# Minibinder design against a sigma factor 70 region 4 protein

The target was the RNA polymerase sigma factor 70 region 4 type 2 domain-containing protein from Eubacteriales.

Target sequence: MGRKMNMIDFTESFFNDDYSAMDGFDREKAKQKALEAVVPLIMDNELSRKQSICLRYKYINNKNQTEIAKILKLSQPTVSRHISAAKDIMNNSLKYCYIALSTAIDEYERLGDSH

Starting binder sequence: QRRRRRRDDDDDEEDERLKLLAMVFAMYADDGDDVDEDDLDILHLLAPRLKQSGNDDLYARLRAAAARLRRRIRAAQ

Folding the sequences together gives this model.
């Protein structure tokens, strides 16, 4: 007998918070916890301070690049370069982290599932 | 101590980490070519915690980003 499909459990969990105790939800919580730990480390160790600040203004505070440039007293092209470079660094680092996490979780579940 | 006694440092740090992870997924919602259903899975994990932590504005933006991402995934299929 196979396990439930994680996508079905994930969808139900998105619309219904009562699914937090399901097996599929536990593996997704492990992914979330691991990513929560690694994102600040990447930002602290791989991004410059201005790259990090520009990303936060854009995606947390919903500022456009012209607004960010005014706030930080930088040119808009400088802000654009910071954001582009920061996005590349974050994307490259997180892709490998996500692959490693998914692979480790899948292997752990395979060993426990059939044996 | 200058800080209010209602929250300790661990709660503030956890909230910051949640915001940063939500930022990453808002960033991915803007990209077109590399997104898939695993990206939606991560957004789904964040939504309840953002709502619980009182980050209502970020929660609303993350929901909108998830809807855009789902449409882009469907269009890529």
């Amino acid at each position: 007998m196979g396990r439930k499909m994680n996508m079905i459990d994930f969808t139900e969990s998105f619309f219904n918070d009562d699914y937090s105790a399901m097996d599929g939800f536990d593996r997704e919580k492990a992914k979330q916890k691991a990513l929560e730990a690694v994102v600040p480390l990447i930002m602290d160790n791989e991004l410059s301070r201005k790259q990090s600040i520009c990303l936060r203004y854009k995606y947390i505070n919903n500022k456009n690049q012209t607004e960010i440039a005014k706030i930080l007293k930088l040119s808009q092209p400088t802000v654009s370069r910071h954001i582009s470079a920061a996005k590349d660094i974050m994307n490259n680092s997180l892709k490998y982290c996500y692959i490693a996490l998914s692979t480790a979780i899948d292997e752990y579940e395979r060993l426990g599932d059939s044996h | 101590q200058r800080r209010r006694r209602r929250r300790d440092d661990d709660d503030d740090e956890e909230d910051e980490r949640l915001k940063l992870l939500a930022m990453v997924f808002a960033m991915y919602a803007d990209d077109g070519d590399d997104v898939d259903e695993d990206d939606l899975d991560i957004l789904h994990l964040l939504a309840p915690r953002l709502k619980q932590s009182g980050n209502d504005d970020l929660y609303a933006r993350l929901r909108a980003a998830a809807a855009r991402l789902r449409r882009r995934i469907r269009a890529a299929q």

All structures and binding effects here are model predictions, and experiments might show something different.

## The binder's second helix and N-terminus

Trial 1 changed binder leucine 43 to valine, at a second-helix position that had no steady contact with the target. The mutant was classified as affinity-enhancing by prediction and became the parent sequence. Valine made no steady contact either, while the pose shifted and some packing was lost, including binder Asp38 against target Tyr98. The contacts did not explain the gain.

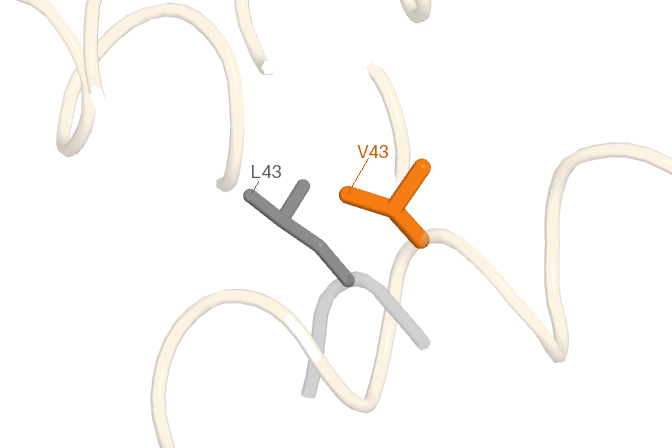
Binder leucine 43 to valine, with the old side chain gray and the new one orange; target residues, blue in the close-ups, are too distant to appear here. Throughout, dashed lines are the polar contacts of just the one model drawn; only those that persist from model to model count as bonds in the text.

Trial 2 changed arginine 3 to proline in the binder's N-terminal loop, where the arginine had no lasting hold on the target. The replacement appeared inconsequential for predicted binding and was not kept. Proline also stayed clear. In a shifted pose, binder Ile42 and Leu45 picked up target Gln32 and Lys29, respectively, while binder Met27 left target Lys87, changes that may have offset each other.

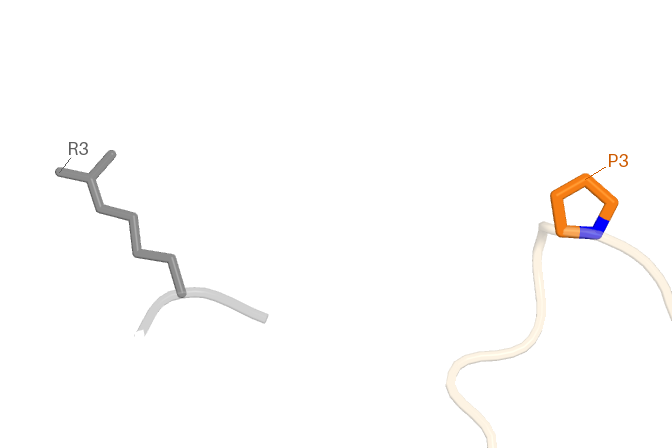
Binder arginine 3 to proline, with the old binder laid onto the new pose and no target residue near enough to draw.

Trial 3 changed aspartate 41 to asparagine in the binder's second helix. The aspartate had pressed against target Glu28, bringing like charges together. The predicted consequence was strengthened binding, and the parent sequence now carried Val43 and Asn41. Asparagine still rested on Glu28, and as the pose moved, binder Leu40 reached target Phe14 and binder Leu45 reached target Lys29. A neutral amide of similar size probably preserved the fit while relieving the repulsion.

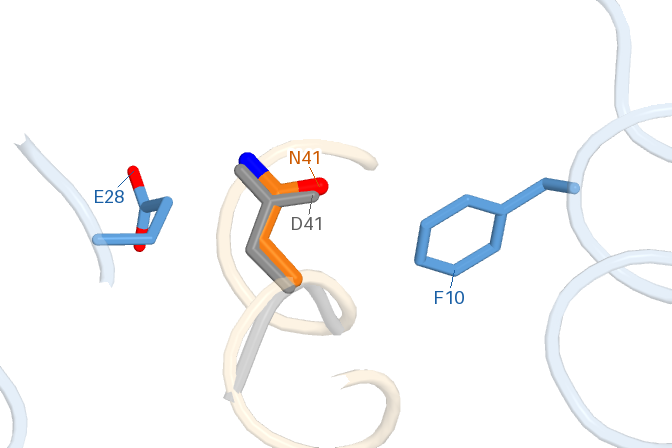
Binder aspartate 41 to asparagine near target Phe10 and Glu28, with the old binder laid onto the new pose.

## The margins of the first and second helices

Trial 4 changed lysine 19 to glutamine in the binder's first helix, where the lysine lay against target Ile60. The predicted classification was affinity-reducing, and lysine stayed. Glutamine still touched Ile60, though binder Leu45 parted from target Lys29. Lysine's longer hydrocarbon stem may have suited the isoleucine better, but the contacts gave no clear reason.

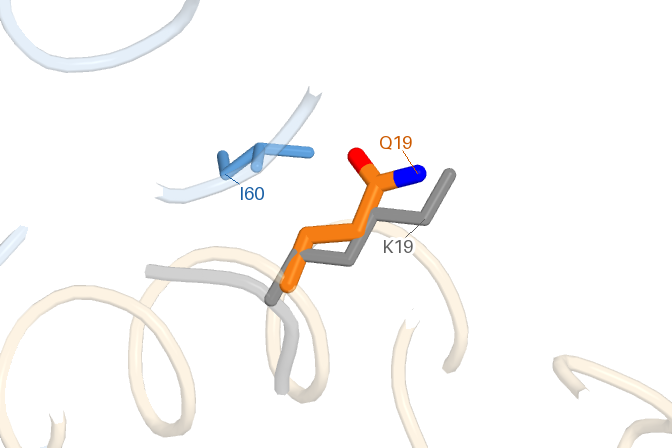
Binder lysine 19 to glutamine beside target Ile60.

Trial 5 changed proline 48 to serine, at a position in the binder's second helix with no steady target contact. The replacement appeared detrimental to modelled binding and was dropped. Serine made no lasting contact, but the pose shifted. Binder Phe25 gained target Leu35, binder Asp38 approached the like-charged target Glu28, and binder Leu40 and Val43, both on target Phe14 in the parent sequence, came away from it. Proline's rigid ring may have helped shape this helix.

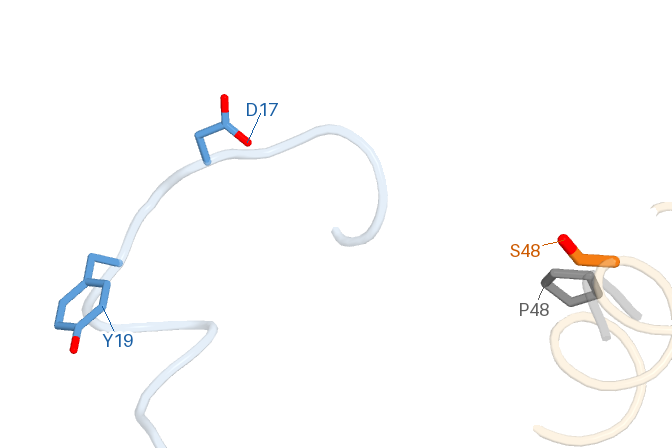
Binder proline 48 to serine, with target Asp17 and Tyr19.

Trial 6 changed glutamate 37 to proline, early in the same helix, where the glutamate had no regular partner on the target. The computed consequence was weakened binding, so the parent sequence stood. Proline found no partner either. Binder Leu46 gained target Gln32, while binder Leu40 and Val43 lost target Phe14. Constraining the backbone here may have altered how the helix began.

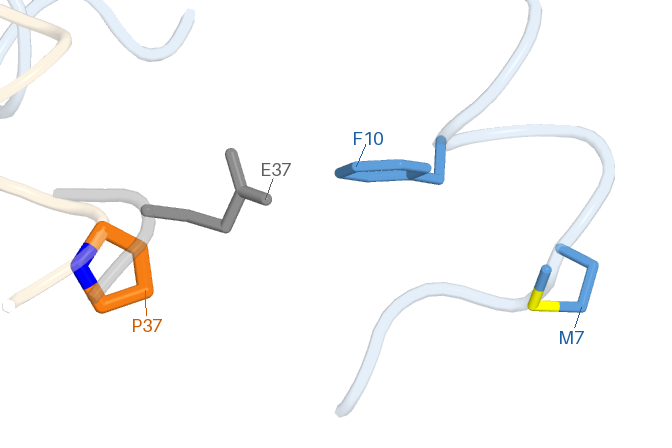
Binder glutamate 37 to proline, with target Met7 and Phe10.

## Side-chain packing across the three helices

Trial 7 combined leucine 20 to phenylalanine with histidine 44 to serine. Binder Leu20, in the first helix, had sat on target Pro40 and Met43, and binder His44, in the second, on target Phe14. The mutant was predicted to be strongly affinity-reducing and was discarded. Phenylalanine kept the leucine's partners and added target Val39 and Arg56, whereas serine had no steady contact. The pose moved, taking binder Leu40 and Val43 off Phe14 and binder Leu45 off target Gln32. Crowding by the new ring or loss of the histidine's packing could have been responsible.

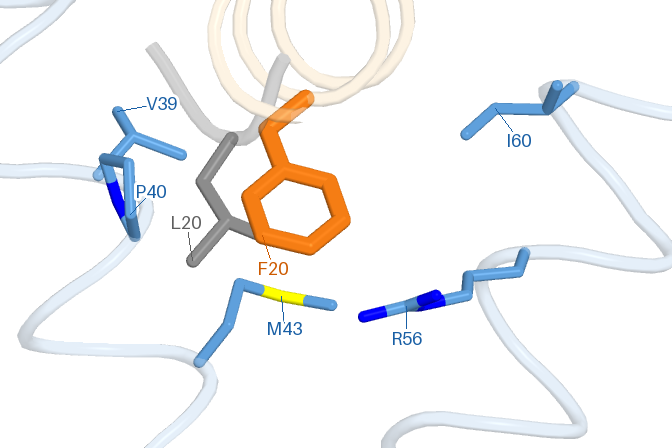
Binder leucine 20 to phenylalanine among target Val39, Pro40, Met43, Arg56 and Ile60.

Trial 8 changed leucine 45 to histidine in the binder's second helix. The leucine had nestled against target Glu28, Lys29 and Gln32. The replacement appeared highly detrimental to predicted binding and was not retained. Histidine touched only Glu28, in a shifted pose where binder Leu46 took up Gln32. Although these target residues have polar tips, their stems offer a hydrocarbon surface, which leucine probably covered better than a flat, polar ring.

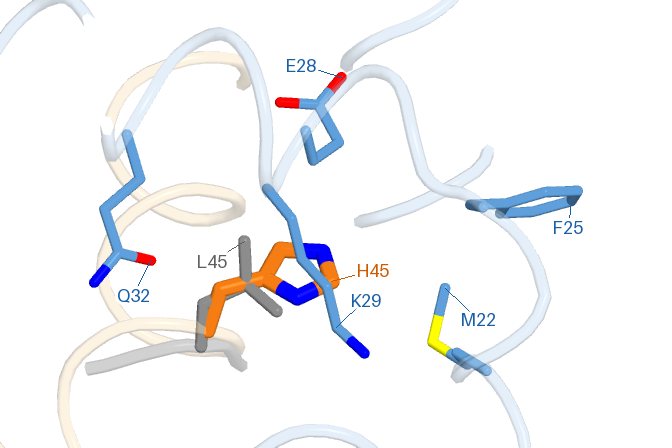
Binder leucine 45 to histidine, with target Met22, Phe25, Glu28, Lys29 and Gln32.

Trial 9 changed alanine 66 to lysine in the binder's third helix, where the alanine touched target Phe14. The expected consequence was weakened binding, and alanine remained. Lysine made no steady contact, and binder Leu40 and Val43 also left Phe14 as the pose shifted, although binder Asp30 gained a hydrogen bond to target Tyr59. A long, charged side chain was perhaps a poor fit where a methyl group had met the ring.

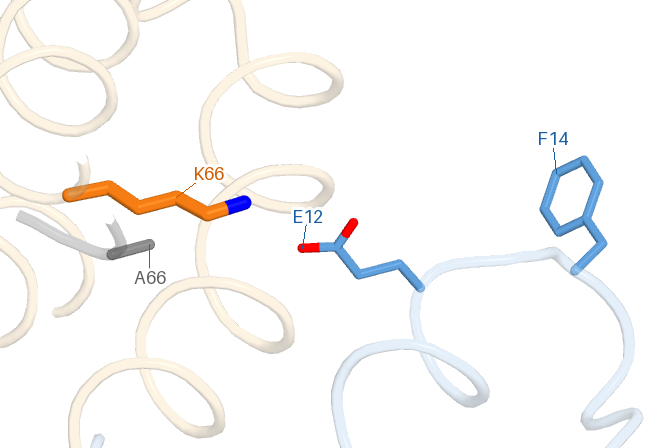
Binder alanine 66 to lysine, with target Glu12 and Phe14.

Trial 10 paired glutamate 37 to histidine with valine 43 to isoleucine, both in the binder's second helix. The glutamate had no steady target contact, and the valine lay on target Phe14. The predicted classification was affinity-neutral, and neither replacement was kept. Neither new residue held onto the target, and binder Leu40 lost Phe14. Meanwhile, binder Asp30 packed against and hydrogen-bonded to target Tyr59 and formed a salt bridge with target Lys87, which may have compensated.

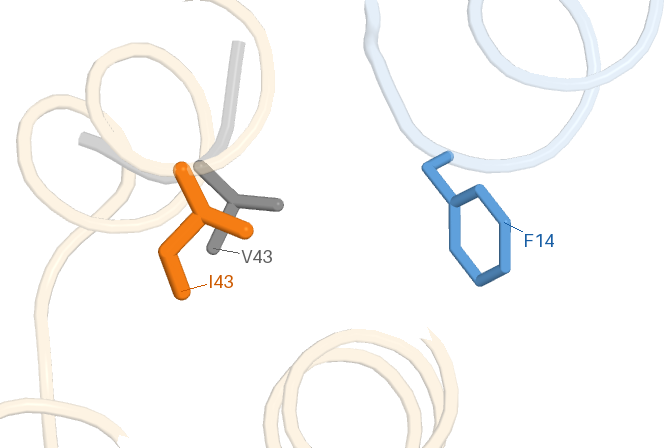
Binder valine 43 to isoleucine, with target Phe14.

Trial 11 changed methionine 27 to phenylalanine in the binder's first helix. The methionine had fitted among target Leu55, Tyr59, Lys87 and Met90. The replacement appeared detrimental to computed binding and was set aside. Phenylalanine retained those neighbours and added target Asn91, but the pose shifted and binder Leu40 left target Phe14. The pocket probably accommodated a flexible chain more easily than a rigid ring, despite the ring's wider reach.

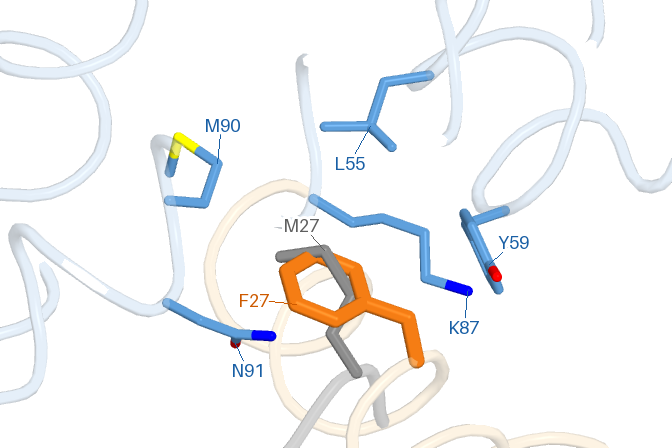
Binder methionine 27 to phenylalanine among target Leu55, Tyr59, Lys87, Met90 and Asn91.

Trial 12 combined leucine 21 to isoleucine with alanine 66 to serine. Binder Leu21, in the first helix, had rested on target Leu35 and Glu36, and binder Ala66 on target Phe14. The predicted consequence was greatly weakened binding, leaving the parent sequence unchanged. In the altered pose, isoleucine kept Glu36 but lost Leu35, and serine had no steady contact. The binder's second helix also lost packing on target Phe14 and Lys29. This trial alone could not separate the two replacements.

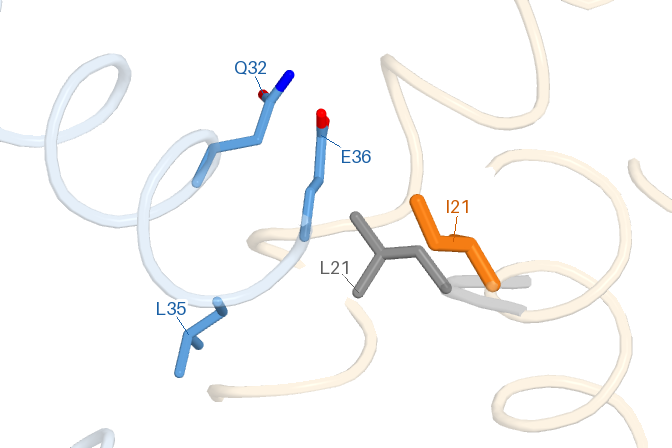
Binder leucine 21 to isoleucine in trial 12, with target Gln32, Leu35 and Glu36.

Trial 13 changed binder leucine 21 to isoleucine by itself, again at the contact with target Leu35 and Glu36. The mutant was classified as strongly affinity-reducing by prediction and was not carried forward. Isoleucine touched target Glu36 and Val39 in a shifted pose, but once more missed Leu35. Branching closer to the backbone probably gave it the wrong shape for this spot. Isoleucine was thus enough to cause a large predicted loss, and the effect of serine 66 remained unknown.

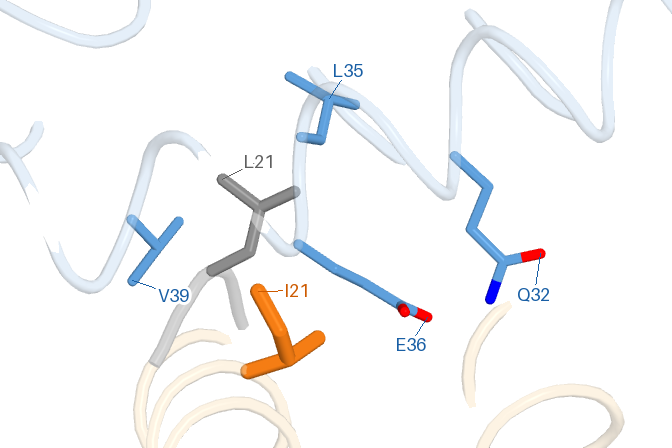
Binder leucine 21 to isoleucine in trial 13, with target Gln32, Leu35, Glu36 and Val39.

## Charged side chains and their neighbours

Trial 14 paired glutamate 16 to threonine with leucine 40 to aspartate. Binder Glu16, in the first helix, had formed a salt bridge with target Arg56, and binder Leu40, in the second, had lain against target Phe10 and Phe14. The pair appeared highly detrimental to predicted binding and was dropped. No reliable arrangement of the complex emerged, so new contacts could not be assigned. Removing the salt bridge or placing a charge beside aromatic rings could each have contributed.

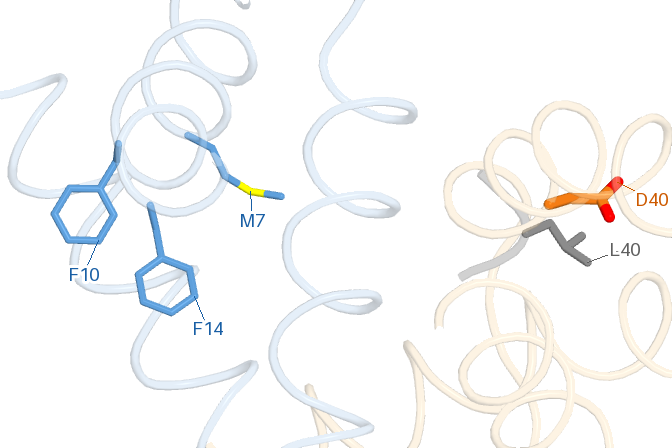
Binder leucine 40 to aspartate, with target Met7, Phe10 and Phe14.

Trial 15 changed arginine 49 to leucine in the binder's second helix, where the arginine formed a salt bridge with target Glu36. The modelled consequence was greatly weakened binding, and arginine stayed. The variant could not be placed on the target with confidence. Leucine has neither arginine's reach nor its charge, so the result suggested that this ion pair helped anchor the binder.

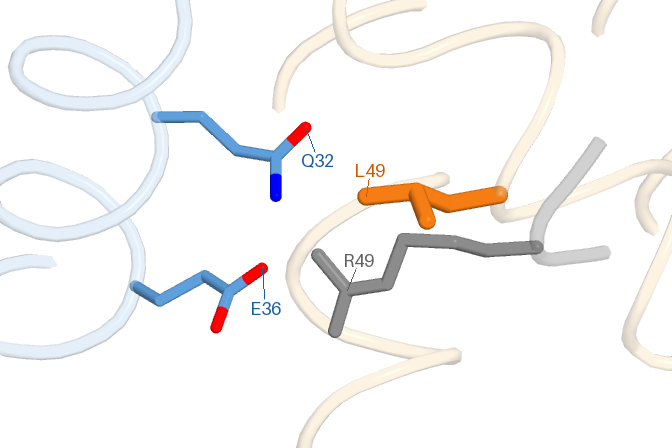
Binder arginine 49 to leucine, with the variant laid onto the earlier design's pose near target Gln32 and Glu36.

Trial 16 combined arginine 17 to glutamine with leucine 20 to methionine in the binder's first helix. The arginine had leaned on target Glu36, and the leucine on target Pro40 and Met43. The predicted classification was strongly affinity-reducing, and both were discarded. Glutamine only grazed Glu36 and Pro40, while methionine kept the leucine's partners. The pose shifted, and binder Leu40 and Val43 left target Phe14. Losing a long, positive side chain beside Glu36 was a plausible cause, though methionine could also have contributed.

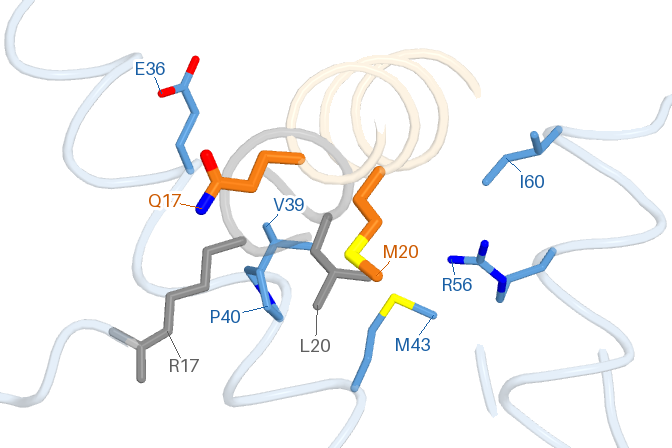
Binder arginine 17 to glutamine and leucine 20 to methionine, with target Glu36, Val39, Pro40, Met43, Arg56 and Ile60.

## Around target Tyr59

Trial 17 paired alanine 26 to methionine with aspartate 33 to isoleucine. Binder Ala26, in the first helix, had touched target Tyr59, and binder Asp33, in the following loop, had only brushed target Lys95. The pair appeared highly beneficial to predicted binding, and both entered the parent sequence. Methionine lay on Tyr59, and isoleucine lightly touched target Asn91. In the new pose, binder Tyr28 met target Tyr98, and binder Asp30 packed against Tyr59 and hydrogen-bonded to it, while binder Leu40 and Val43 left target Phe14. Methionine may have covered the tyrosine ring more fully, but a loop change could also have reseated the binder, so neither earned the credit alone.

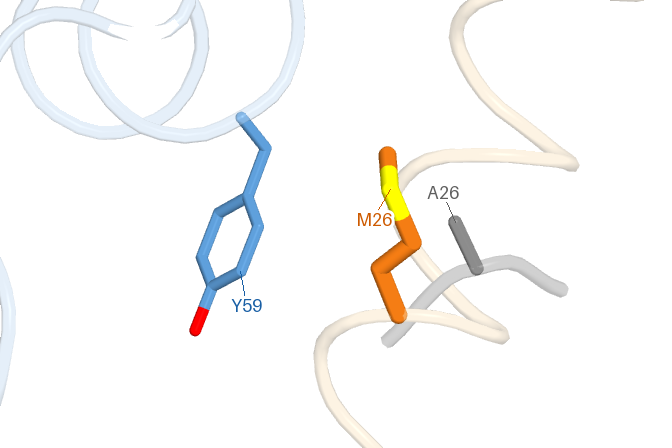
Binder alanine 26 to methionine beside target Tyr59.

Trial 18 combined valine 24 to asparagine with aspartate 30 to tyrosine in the binder's first helix. The valine had sat against target Val39 and Leu94, and the aspartate had packed on target Tyr59 and hydrogen-bonded to it. The predicted consequence was greatly weakened binding, and neither was kept. Asparagine merely skimmed target Val39, Met90 and Leu94, and tyrosine scarcely reached Tyr59. Binder Met27 also lost target Lys87, and binder Asp31 lost its hydrogen bond to target Asn91. An amide in a nonpolar patch and the missing bond to Tyr59 were both plausible causes.

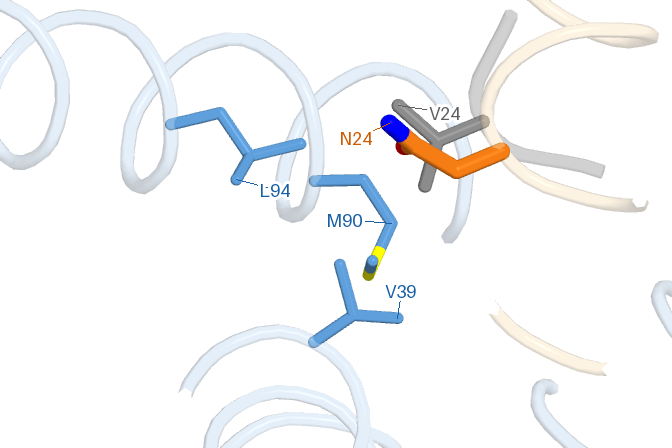
Binder valine 24 to asparagine, with target Val39, Met90 and Leu94.

## The whole interface

The best design came from trial 17 and carried alanine 26 to methionine, aspartate 33 to isoleucine, aspartate 41 to asparagine and leucine 43 to valine. It was predicted to bind far better than the starting binder, with a confidently modelled interface.

Final binder sequence: QRRRRRRDDDDDEEDERLKLLAMVFMMYADDGIDVDEDDLNIVHLLAPRLKQSGNDDLYARLRAAAARLRRRIRAAQ

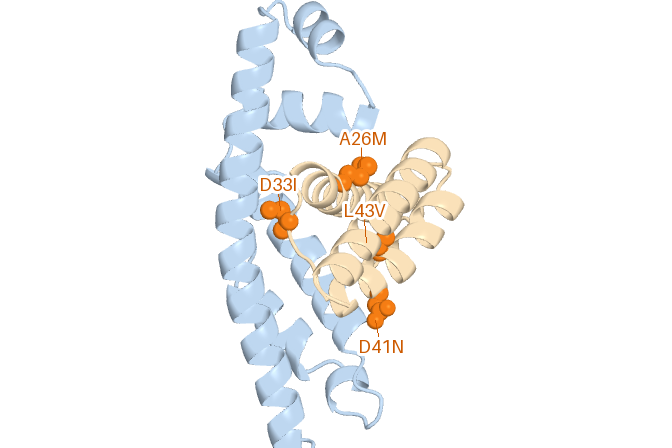
The final complex, with the target pale blue, the binder pale orange and the side chains that differ from the start as orange spheres.

The predictions favored a nonpolar face on the binder's first helix, with Leu20 on target Pro40 and Met43, Leu21 on target Leu35, Met23 on target Met43, Leu55 and Tyr59, and Val24 on target Val39 and Leu94. Binder Met26 lay on target Tyr59, and binder Met27 fitted among target Leu55, Tyr59, Lys87 and Met90. Shape mattered as well as hydrophobicity, since leucine was preferred to isoleucine at binder position 21 and methionine to phenylalanine at 27. In the second helix, leucine was preferred to histidine at 45.

Around this core, the predictions favored complementary polar groups: a positive side chain at binder position 49 for target Glu36, and a neutral amide at 41, which in the final model hydrogen-bonded to target Glu28. That model also paired binder Glu16 with target Arg56, binder Asp30 with target Tyr59, binder Asp31 with target Lys87, and binder Asp36, Asp38 and Asp39 with target Lys31, although none of these was tested alone. Packing on target Phe14 was lost in many poorer variants but also in the best design, so it did not seem essential.

Away from the core, the predictions favored keeping binder Lys19, Pro48 and Ala66 and avoiding proline at 37. At the interface, they argued against an acid at binder position 41, loss of the charge at 49, and rigid rings in place of the well-fitted side chains at 27 and 45.